# Antibody Fv variants against a 4-fold beta flower domain-containing protein

The target was a 4-fold beta flower domain-containing protein from Gammaproteobacteria.

Target sequence: MSLNFYDRAGAPIAYTDDGEHIFTISGRPVAYLYDGSVYSYQGHHLGLMADGVIRDNSGHVAFFTDGARLGVTRPMLRLMPLKGLKQLKPLKQLRQLRPLKSLNRSTWSQLSGQQFFFF

Starting Fv, numbered sequentially along each chain: VH: EVQLVQSGAEVKKPGASVKVSCKASGYTFTSSSMHWVRQAPGQGLEWIGGILLDSRYTFYRRKFQGRVTMTADTSTSTVYMELSSLRSEDTAVYYCARNELDSEFYYDYWGQGTLVTVSS VL: DVQVTQSPSSLSASVGDRVTITCRSSQFLSLDDDWDGLSWYLHKPGKAPQLLIYEASKRESGVPDRFSGSGSGTDFTLTISSLQPEDFATYYCQQSLSRPGTFGQGTKVEIK

Computed backbone of the complex, before any changes:
């Protein structure tokens, strides 16, 4: 269950090796997947993961994985750098209630990039 | 030139609500997020929350969750922050601040500030 | 929440002095792409805060070159190489890596 997450410019931003915990390329833990949702360790609901795509809470595409079908123009993938040593994961805080799901959009998220996971 | 112009000072009683406005000009309103930061007397700056101005997605600091509402009107390029159930410790100067979405979470332009005083 | 702590809380200086203000973060603010999530602001009473330095060391447009930022990881410094009369103000550092963007308590720079 190993996936790499690429932004709207095709840049590798993050990855998961266990299908749960999401790390930056440098090995910093930033989020985790729970029941189809993306949460920060502070419990903020960041978006939804489905069909190899992470969408923001407004339904716009934030990241894609290799081989995912996109509703947006697929950028050329940039070279994946060597992944850094994983840092220790923080404890998960109480999760925010899942918001009502927005319709899937055929547009890029305003947060497609580094801000998404730190949002 | 980028400008953020806020509404005037407010005096409120405990338990009331206040709504502060921030009108933006000189840039593409929907290409950014707007954040609210306050400073109580003798205290540092405290981030309250923000809003993505295209999608209207809001995000609030946990301590304000349930008491704060941020909205925007793109036709007037105006952002609003409403804080309810006011307490004396909510007395502060409230600032709006712009963040460009292709950058870190720093604020390149700020409103002039709005003093909100909560007194019985 | 990420905490940042400034030192000193206040200082007195004369025009022309070199001034150094430090900021320490409770968490590491550097990313693998040299992204340093620390910014500095100048604030005078009755006026809006003004961004001086972003990404630890990058000067905002229009900011005089006497202002410089340095540091990485958890330890950061703002330096004013030759203090001018308009530089008497309160200075804040802010971790800008993630929300909630946390500010230091401020450093008041006063004329001696």
């Amino acid at each position: 269950m190993s996936l790499n997450f690429y932004d709207r410019a095709g840049a590798p931003i993050a990855y998961t090796d266990d299908g749960e915990h999401i790390f930056t390329i440098s090995g910093r833990p930033v989020a985790y997947l729970y029941d189809g949702s993306v949460y920060s360790y502070q419990g903020h609901h960041l978006g939804l993961m489905a069909d190899g795509v992470i969408r923001d809470n407004s339904g716009h595409v934030a990241f894609f994985t290799d081989g995912a079908r996109l509703g947006v123009t697929r950028p050329m993938l940039r070279l994946m750098p060597l992944k850094g040593l994983k840092q220790l994961k923080p404890l998960k805080q109480l999760r925010q209630l899942r918001p009502l799901k927005s319709l899937n959009r055929s547009t890029w998220s305003q947060l497609s990039g580094q801000q998404f996971f730190f949002f | 030139e980028v400008q953020l112009v806020q509404s005037g000072a407010e005096v409120k009683k405990p338990g009331a609500s206040v709504k502060v406005s921030c009108k933006a000009s000189g840039y593409t309103f929907t290409s950014s997020s707007m954040h609210w930061v306050r400073q109580a007397p003798g205290q540092g700056l405290e981030w309250i929350g923000g809003i993505l101005l295209d999608s209207r997605y809001t995000f609030y600091r946990r301590k304000f969750q349930g008491r704060v509402t941020m909205t925007a009107d793109t036709s007037t390029s105006t952002v609003y922050m409403e804080l309810s159930s006011l307490r004396s410790e909510d007395t502060a100067v409230y600032y709006c601040a712009r963040n460009e979405l292709d950058s870190e979470f720093y604020y390149d332009y700020w409103g002039q500030g709005t003093l909100v005083t909560v007194s019985s | 929440d990420v905490q940042v702590t400034q030192s000193p809380s206040s200082l007195s200086a004369s025009v022309g002095d070199r001034v150094t203000i430090t900021c320490r973060s409770s968490q590491f603010l550097s990313l693998d792409d040299d992204w340093d999530g620390l910014s500095w602001y100048l604030h005078k009473p009755g006026k809006a805060p003004q961004l001086l330095i972003y990404e630890a060391s990058k000067r905002e447009s229009g900011v005089p070159d006497r202002f410089s930022g340095s540091g990485s990881g958890t330890d950061f410094t703002l330096t004013i190489s030759s203090l001018q009369p308009e530089d008497f103000a309160t200075y804040y550092c802010q971790q800008s890596l993630s929300r909630p963007g946390t500010f230091g308590q401020g450093t008041k720079v006063e004329i001696k």

All structures and binding effects described here were predicted by computation, and none was measured.

## CDR-L3 and neighbouring loops

The predicted effect of light-chain L97Y, in CDR-L3, was to weaken binding relative to the starting Fv. Neither molecule could be placed reliably on the target, so contacts could not explain the cost of the larger, aromatic side chain. The starting Fv remained the working design.

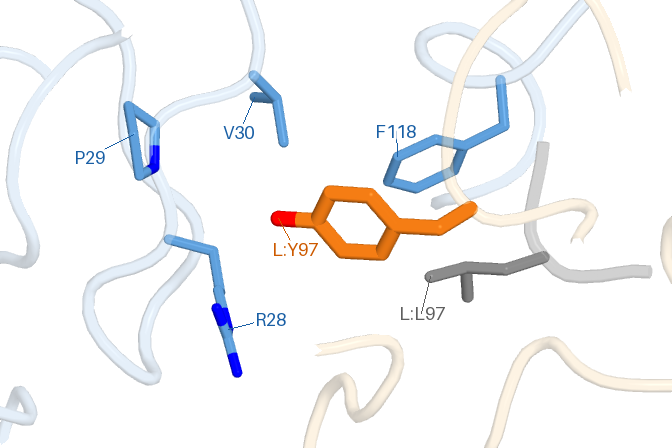
Light-chain L97Y, with the old side chain in gray, the new one in orange, and target Arg28, Pro29, Val30 and Phe118 in blue. The close-ups each come from a single predicted structure, whose polar contacts are dashed; the discussion ignores those that don't recur across predictions.

Heavy-chain F105R with light-chain D32Y brought a predicted loss in complex formation. The swaps added a positive charge to CDR-H3 and removed a negative one from CDR-L1. The binding mode stayed unresolved, and neither was kept.

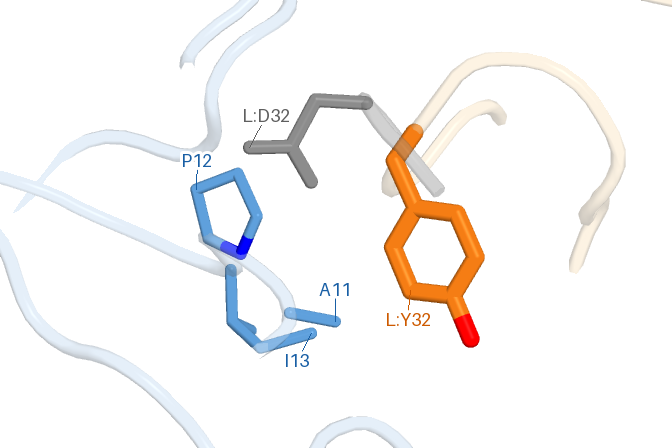
Light-chain D32Y near target Ala11, Pro12 and Ile13, with the old binder overlaid on the new pose.

Combining heavy-chain Y57L, L101Y and F105E with light-chain D32T was expected to weaken binding. This variant altered CDR-H2, CDR-H3 and CDR-L1 at once, gave no dependable structure to interpret, and was set aside.

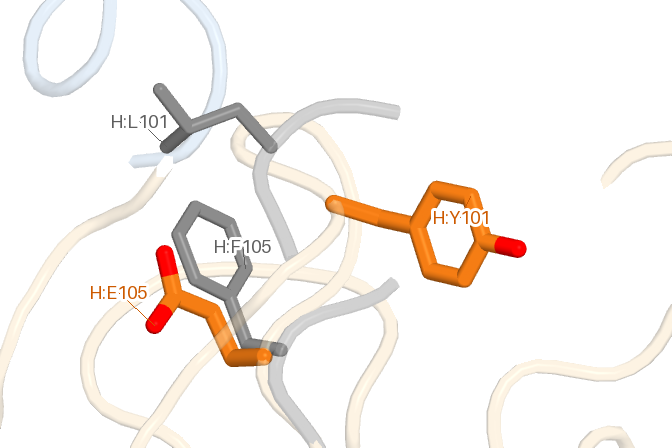
Heavy-chain F105E and L101Y, with the old binder overlaid on the new pose.

Per the model, light-chain R99I probably enhanced recognition of the target greatly. The Fv now adopted a well-defined pose, in which the new CDR-L3 isoleucine lay against target Phe119 and formed a main-chain hydrogen bond with the backbone of target Phe118. A compact hydrophobic side chain plausibly suited this aromatic patch better than a long, charged arginine. This variant became the working design.

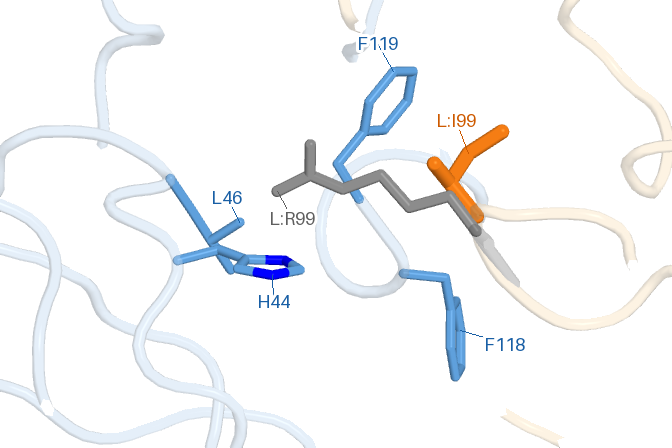
Light-chain R99I with target His44, Leu46, Phe118 and Phe119.

## The heavy-chain loops and target Gln110 to Gln115

For predicted binding, heavy-chain D54G with L101G was very harmful. Heavy-chain Asp54 in CDR-H2 and Leu101 in CDR-H3 had both rested against target Gln110, the former also bonding to it through its backbone. With two glycines, the Fv lost its defined placement, perhaps through reduced packing and looser loops. The pair was not retained.

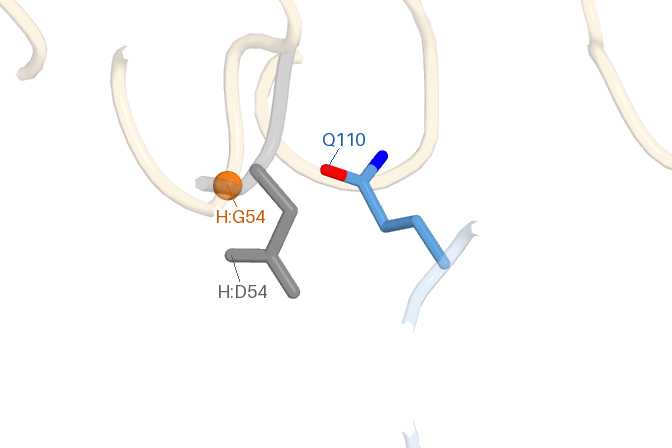
Heavy-chain D54G beside target Gln110.

Heavy-chain E104G with light-chain F28V strengthened modelled binding. Heavy-chain Glu104 had only grazed target Gln115, whereas the glycine backbone hydrogen-bonded to target Gln114 and Gln115. Light-chain position 28 kept its backbone bond to target Arg28. New backbone bonds also joined heavy-chain Leu101 to target Ser112 and light-chain Leu97 to target Gln114. Glycine may have let CDR-H3 settle closer to the target helix, although neither swap was tested alone. Both entered the working design.

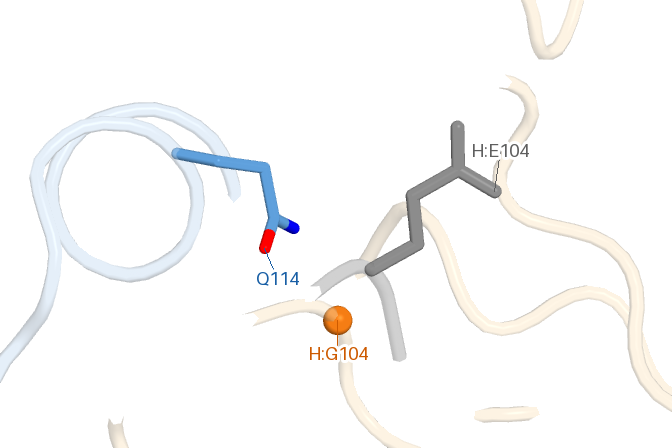
Heavy-chain E104G beside target Gln114.

The likely effect of heavy-chain D54E with light-chain L97F was much weaker predicted binding. The longer acid left target Gln110 for Ser58, while the phenylalanine kept the leucine's contacts and also reached target Arg28. Despite gains elsewhere, heavy-chain Thr30, Tyr57 and Leu101 lost interactions with target Gln110, Phe119 and Ser112, respectively. The added bulk may have displaced the heavy chain, and the working design was unchanged.

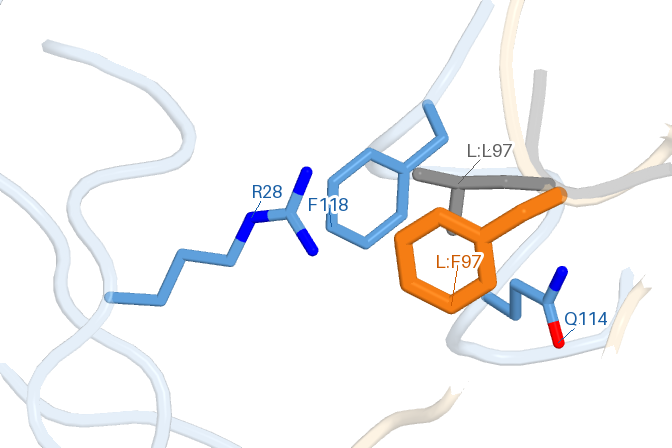
Light-chain L97F with target Arg28, Gln114 and Phe118.

Heavy-chain D54H with L101H produced a large computed loss in complex formation. Heavy-chain His54 preserved the contacts with target Gln110. Heavy-chain His101 gained hydrogen bonds to target Gln110 and Gln115 but gave up the backbone pairing with target Ser112, and light-chain Asp32 lost its bond to target Ile25. The new polar contacts may not have repaid the cost of shielding histidine from water. Both swaps were dropped.

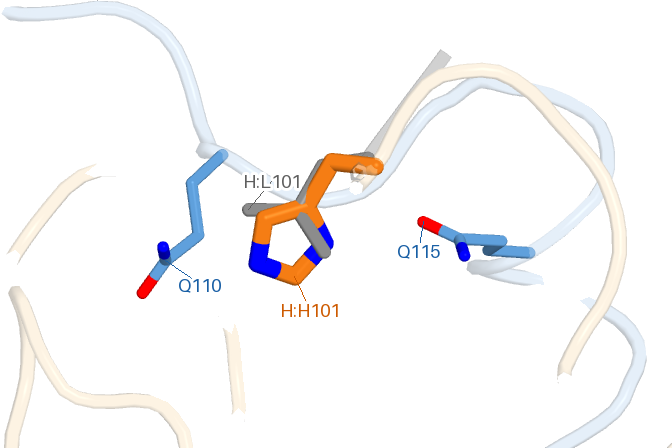
Heavy-chain L101H with target Gln110 and Gln115.

## CDR-L1 and the adjoining CDR3 loops

Light-chain D32N with L97Y was expected to weaken binding severely. Light-chain Asp32 had nestled against target Ile25 and Ser26, bonding to their backbone and to the serine side chain. Asparagine kept the backbone bonds and reached target Ile13, but lost the packing and the side-chain bond. The tyrosine engaged target Arg28, while backbone bonds to target Gln114 disappeared both there and at heavy-chain Gly104. Either swap could have been responsible, and neither was kept.

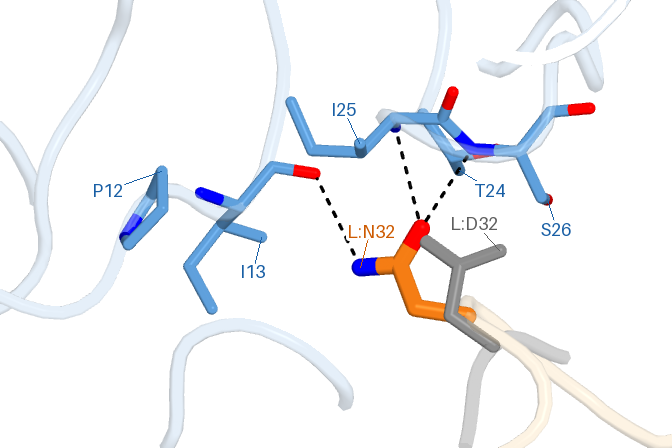
Light-chain D32N with target Pro12, Ile13, Thr24, Ile25 and Ser26.

Per the model, heavy-chain D54Y and N99D with light-chain D33E and I99P probably impaired recognition greatly. No reliable complex remained. Heavy-chain Asp54 and Asn99 had bonded to target Gln110 and Gln115, respectively, whereas light-chain Asp33 had no persistent partner. Proline lacks an amide hydrogen and restricts the backbone, so it may have disrupted the pairing of light-chain position 99 with target Phe118. The variant was discarded.

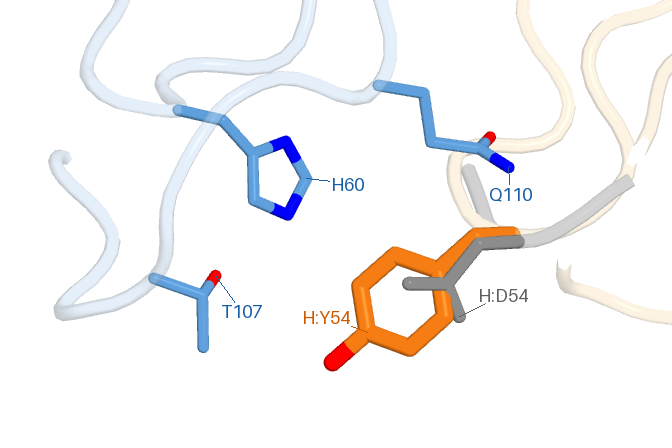
Heavy-chain D54Y with target His60, Thr107 and Gln110.

For predicted binding, light-chain D32Y alone was harmful. The tyrosine leaned on target Gln114 and gave up the aspartate's hydrogen bonds to target Ile25 and Ser26. Backbone bonds from light-chain Ser30 to target Arg28 and from heavy-chain Thr30 to target Gln110 also vanished. A short carboxylate appeared to suit this target loop better than a bulky ring, and the aspartate stayed.

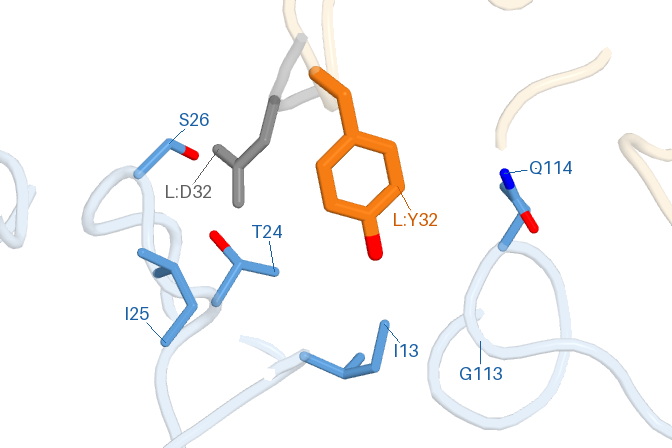
Light-chain D32Y with target Ile13, Thr24, Ile25, Ser26, Gly113 and Gln114.

## The loops around target Gln114, Gln115 and Phe118

Heavy-chain L101V with D102T weakened modelled binding. Valine touched target Gln110 and Leu111 but lacked the leucine's backbone bond to target Ser112. Threonine made no lasting contact, where aspartate had been marginal. Heavy-chain Asn99 and Ser103 lost bonds to target Gln115, as did heavy-chain Gly104 to target Gln114. Adjacent beta-branched residues may have distorted CDR-H3, and they were not adopted.

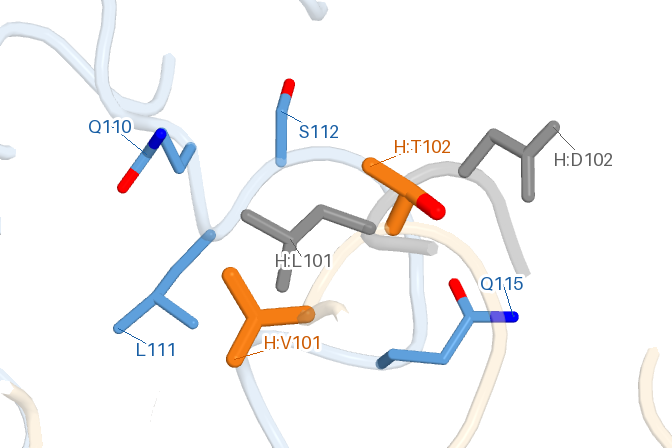
Heavy-chain L101V and D102T with target Gln110, Leu111, Ser112 and Gln115.

The computed effect of light-chain L31F was to weaken binding. Like leucine, phenylalanine sat against target Gln114 and Phe118, so the local contacts did not explain the result. Elsewhere, heavy-chain Leu101 lost its backbone bond to target Ser112. The working design was unchanged.

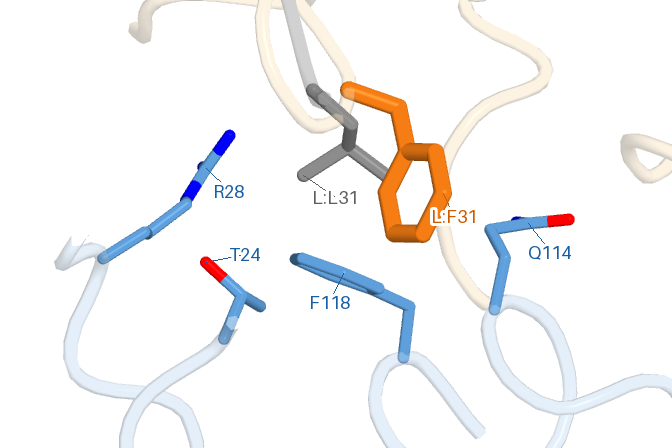
Light-chain L31F with target Thr24, Arg28, Gln114 and Phe118.

Heavy-chain D102L with G104H led to a large predicted loss in complex formation. The leucine met target Gln110, where aspartate had merely brushed target Ser112. Histidine, however, forfeited the glycine's backbone bonds to target Gln114 and Gln115, and those made by heavy-chain Leu101 and light-chain Leu97 went too. As with the earlier glutamate, a side chain at heavy-chain position 104 seemed to hold the loop away from the helix. Neither swap was retained.

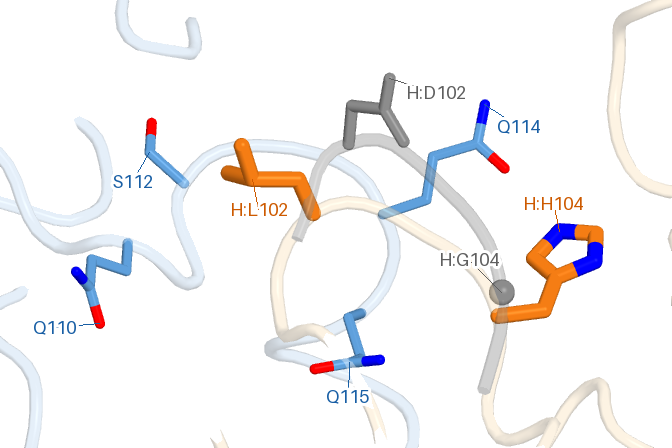
Heavy-chain G104H and D102L with target Gln110, Ser112, Gln114 and Gln115.

Heavy-chain N99D and D102S with light-chain S98Q and I99P were expected to weaken binding sharply. Light-chain Ser98 and Ile99 had covered target Phe118 and Phe119, and heavy-chain Asn99 had bonded to target Gln115. With both CDR3 loops altered, the Fv could not be positioned with confidence, and the variant was set aside.

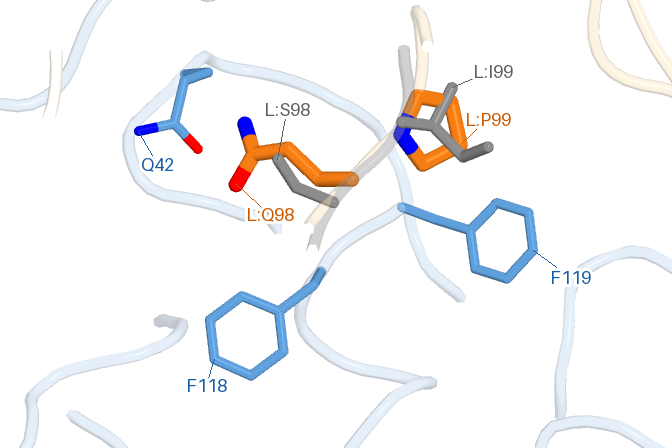
Light-chain I99P and S98Q with target Gln42, Phe118 and Phe119.

Per the model, heavy-chain N99D, D102S and S103G with light-chain I99P probably impaired recognition severely. Proline still contacted target Phe119 but lacked the isoleucine's backbone bond to target Phe118. Heavy-chain positions 99 and 103 no longer bonded to target Gln115. Because light-chain I99P always accompanied heavy-chain N99D, their costs could not be separated. None of these swaps was carried forward.

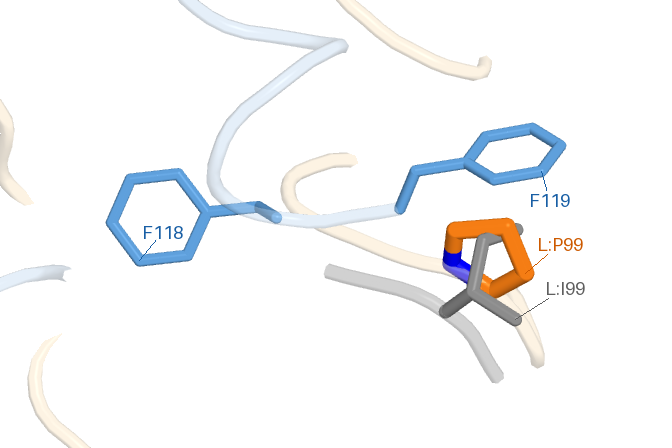
Light-chain I99P with target Phe118 and Phe119.

For predicted binding, heavy-chain D54G, E100T and S103D with light-chain L31F were beneficial. Heavy-chain Gly54 kept the backbone bond to target Gln110, and heavy-chain position 100 lost only a glancing contact. Heavy-chain Asp103 bonded to target Ser112 and lay against target Gln114, while the backbone bond to target Gln115 passed from heavy-chain position 103 to Asp102. Light-chain Phe31 added packing on target Thr24 and a backbone bond to target Ser26, although heavy-chain Leu101 and light-chain Asp32 lost their bonds to the target backbone. Since light-chain L31F alone had been unfavourable, its effect was either outweighed or altered by the other swaps. All four entered the working design.

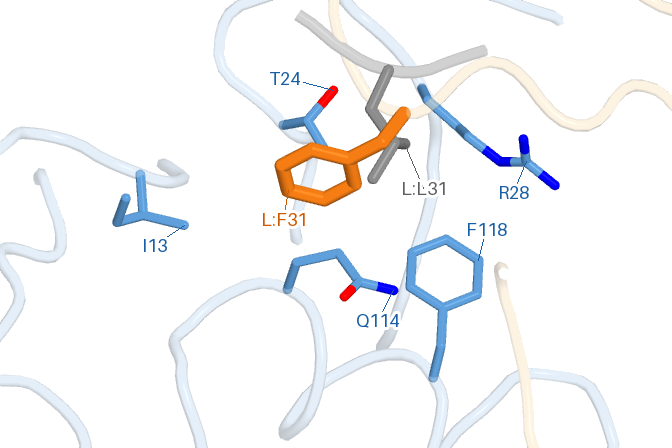
Light-chain L31F with target Ile13, Thr24, Arg28, Gln114 and Phe118.

## The interface as a whole

The best design carried heavy-chain D54G, E100T, S103D and E104G with light-chain F28V, L31F and R99I. It had a confidently modelled interface and was predicted to bind far better than the starting Fv.

Final sequence: VH: EVQLVQSGAEVKKPGASVKVSCKASGYTFTSSSMHWVRQAPGQGLEWIGGILLGSRYTFYRRKFQGRVTMTADTSTSTVYMELSSLRSEDTAVYYCARNTLDDGFYYDYWGQGTLVTVSS VL: DVQVTQSPSSLSASVGDRVTITCRSSQVLSFDDDWDGLSWYLHKPGKAPQLLIYEASKRESGVPDRFSGSGSGTDFTLTISSLQPEDFATYYCQQSLSIPGTFGQGTKVEIK

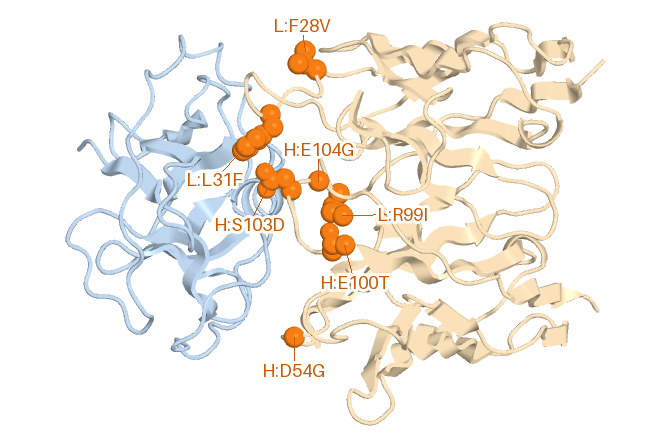
The final complex, with the target in pale blue, the binder in pale orange and side chains that differ from the start as orange spheres.

The predictions favoured hydrophobic cover for target Phe118 and Phe119, supplied by heavy-chain Tyr57, Phe59 and Phe105 and light-chain Phe31, Leu97 and Ile99. The clearest preference was at light-chain position 99, for an aliphatic side chain on a backbone free to hydrogen-bond.

Along target Gln110 to Gln115, the favoured designs relied largely on hydrogen bonds, many from the binder's backbone. On the heavy chain they used glycine or aspartate at 54, asparagine at 99, leucine at 101, a short polar residue at 103 and glycine at 104, although this evidence came from combined swaps. At target Ser26, they kept aspartate at light-chain position 32.

The predictions disfavoured arginine at light-chain position 99 and tyrosine at light-chain position 32. Less certainly, they argued against proline at light-chain 99, aromatic rings at light-chain 97, larger residues at heavy-chain 54 or 104, and replacing heavy-chain Leu101.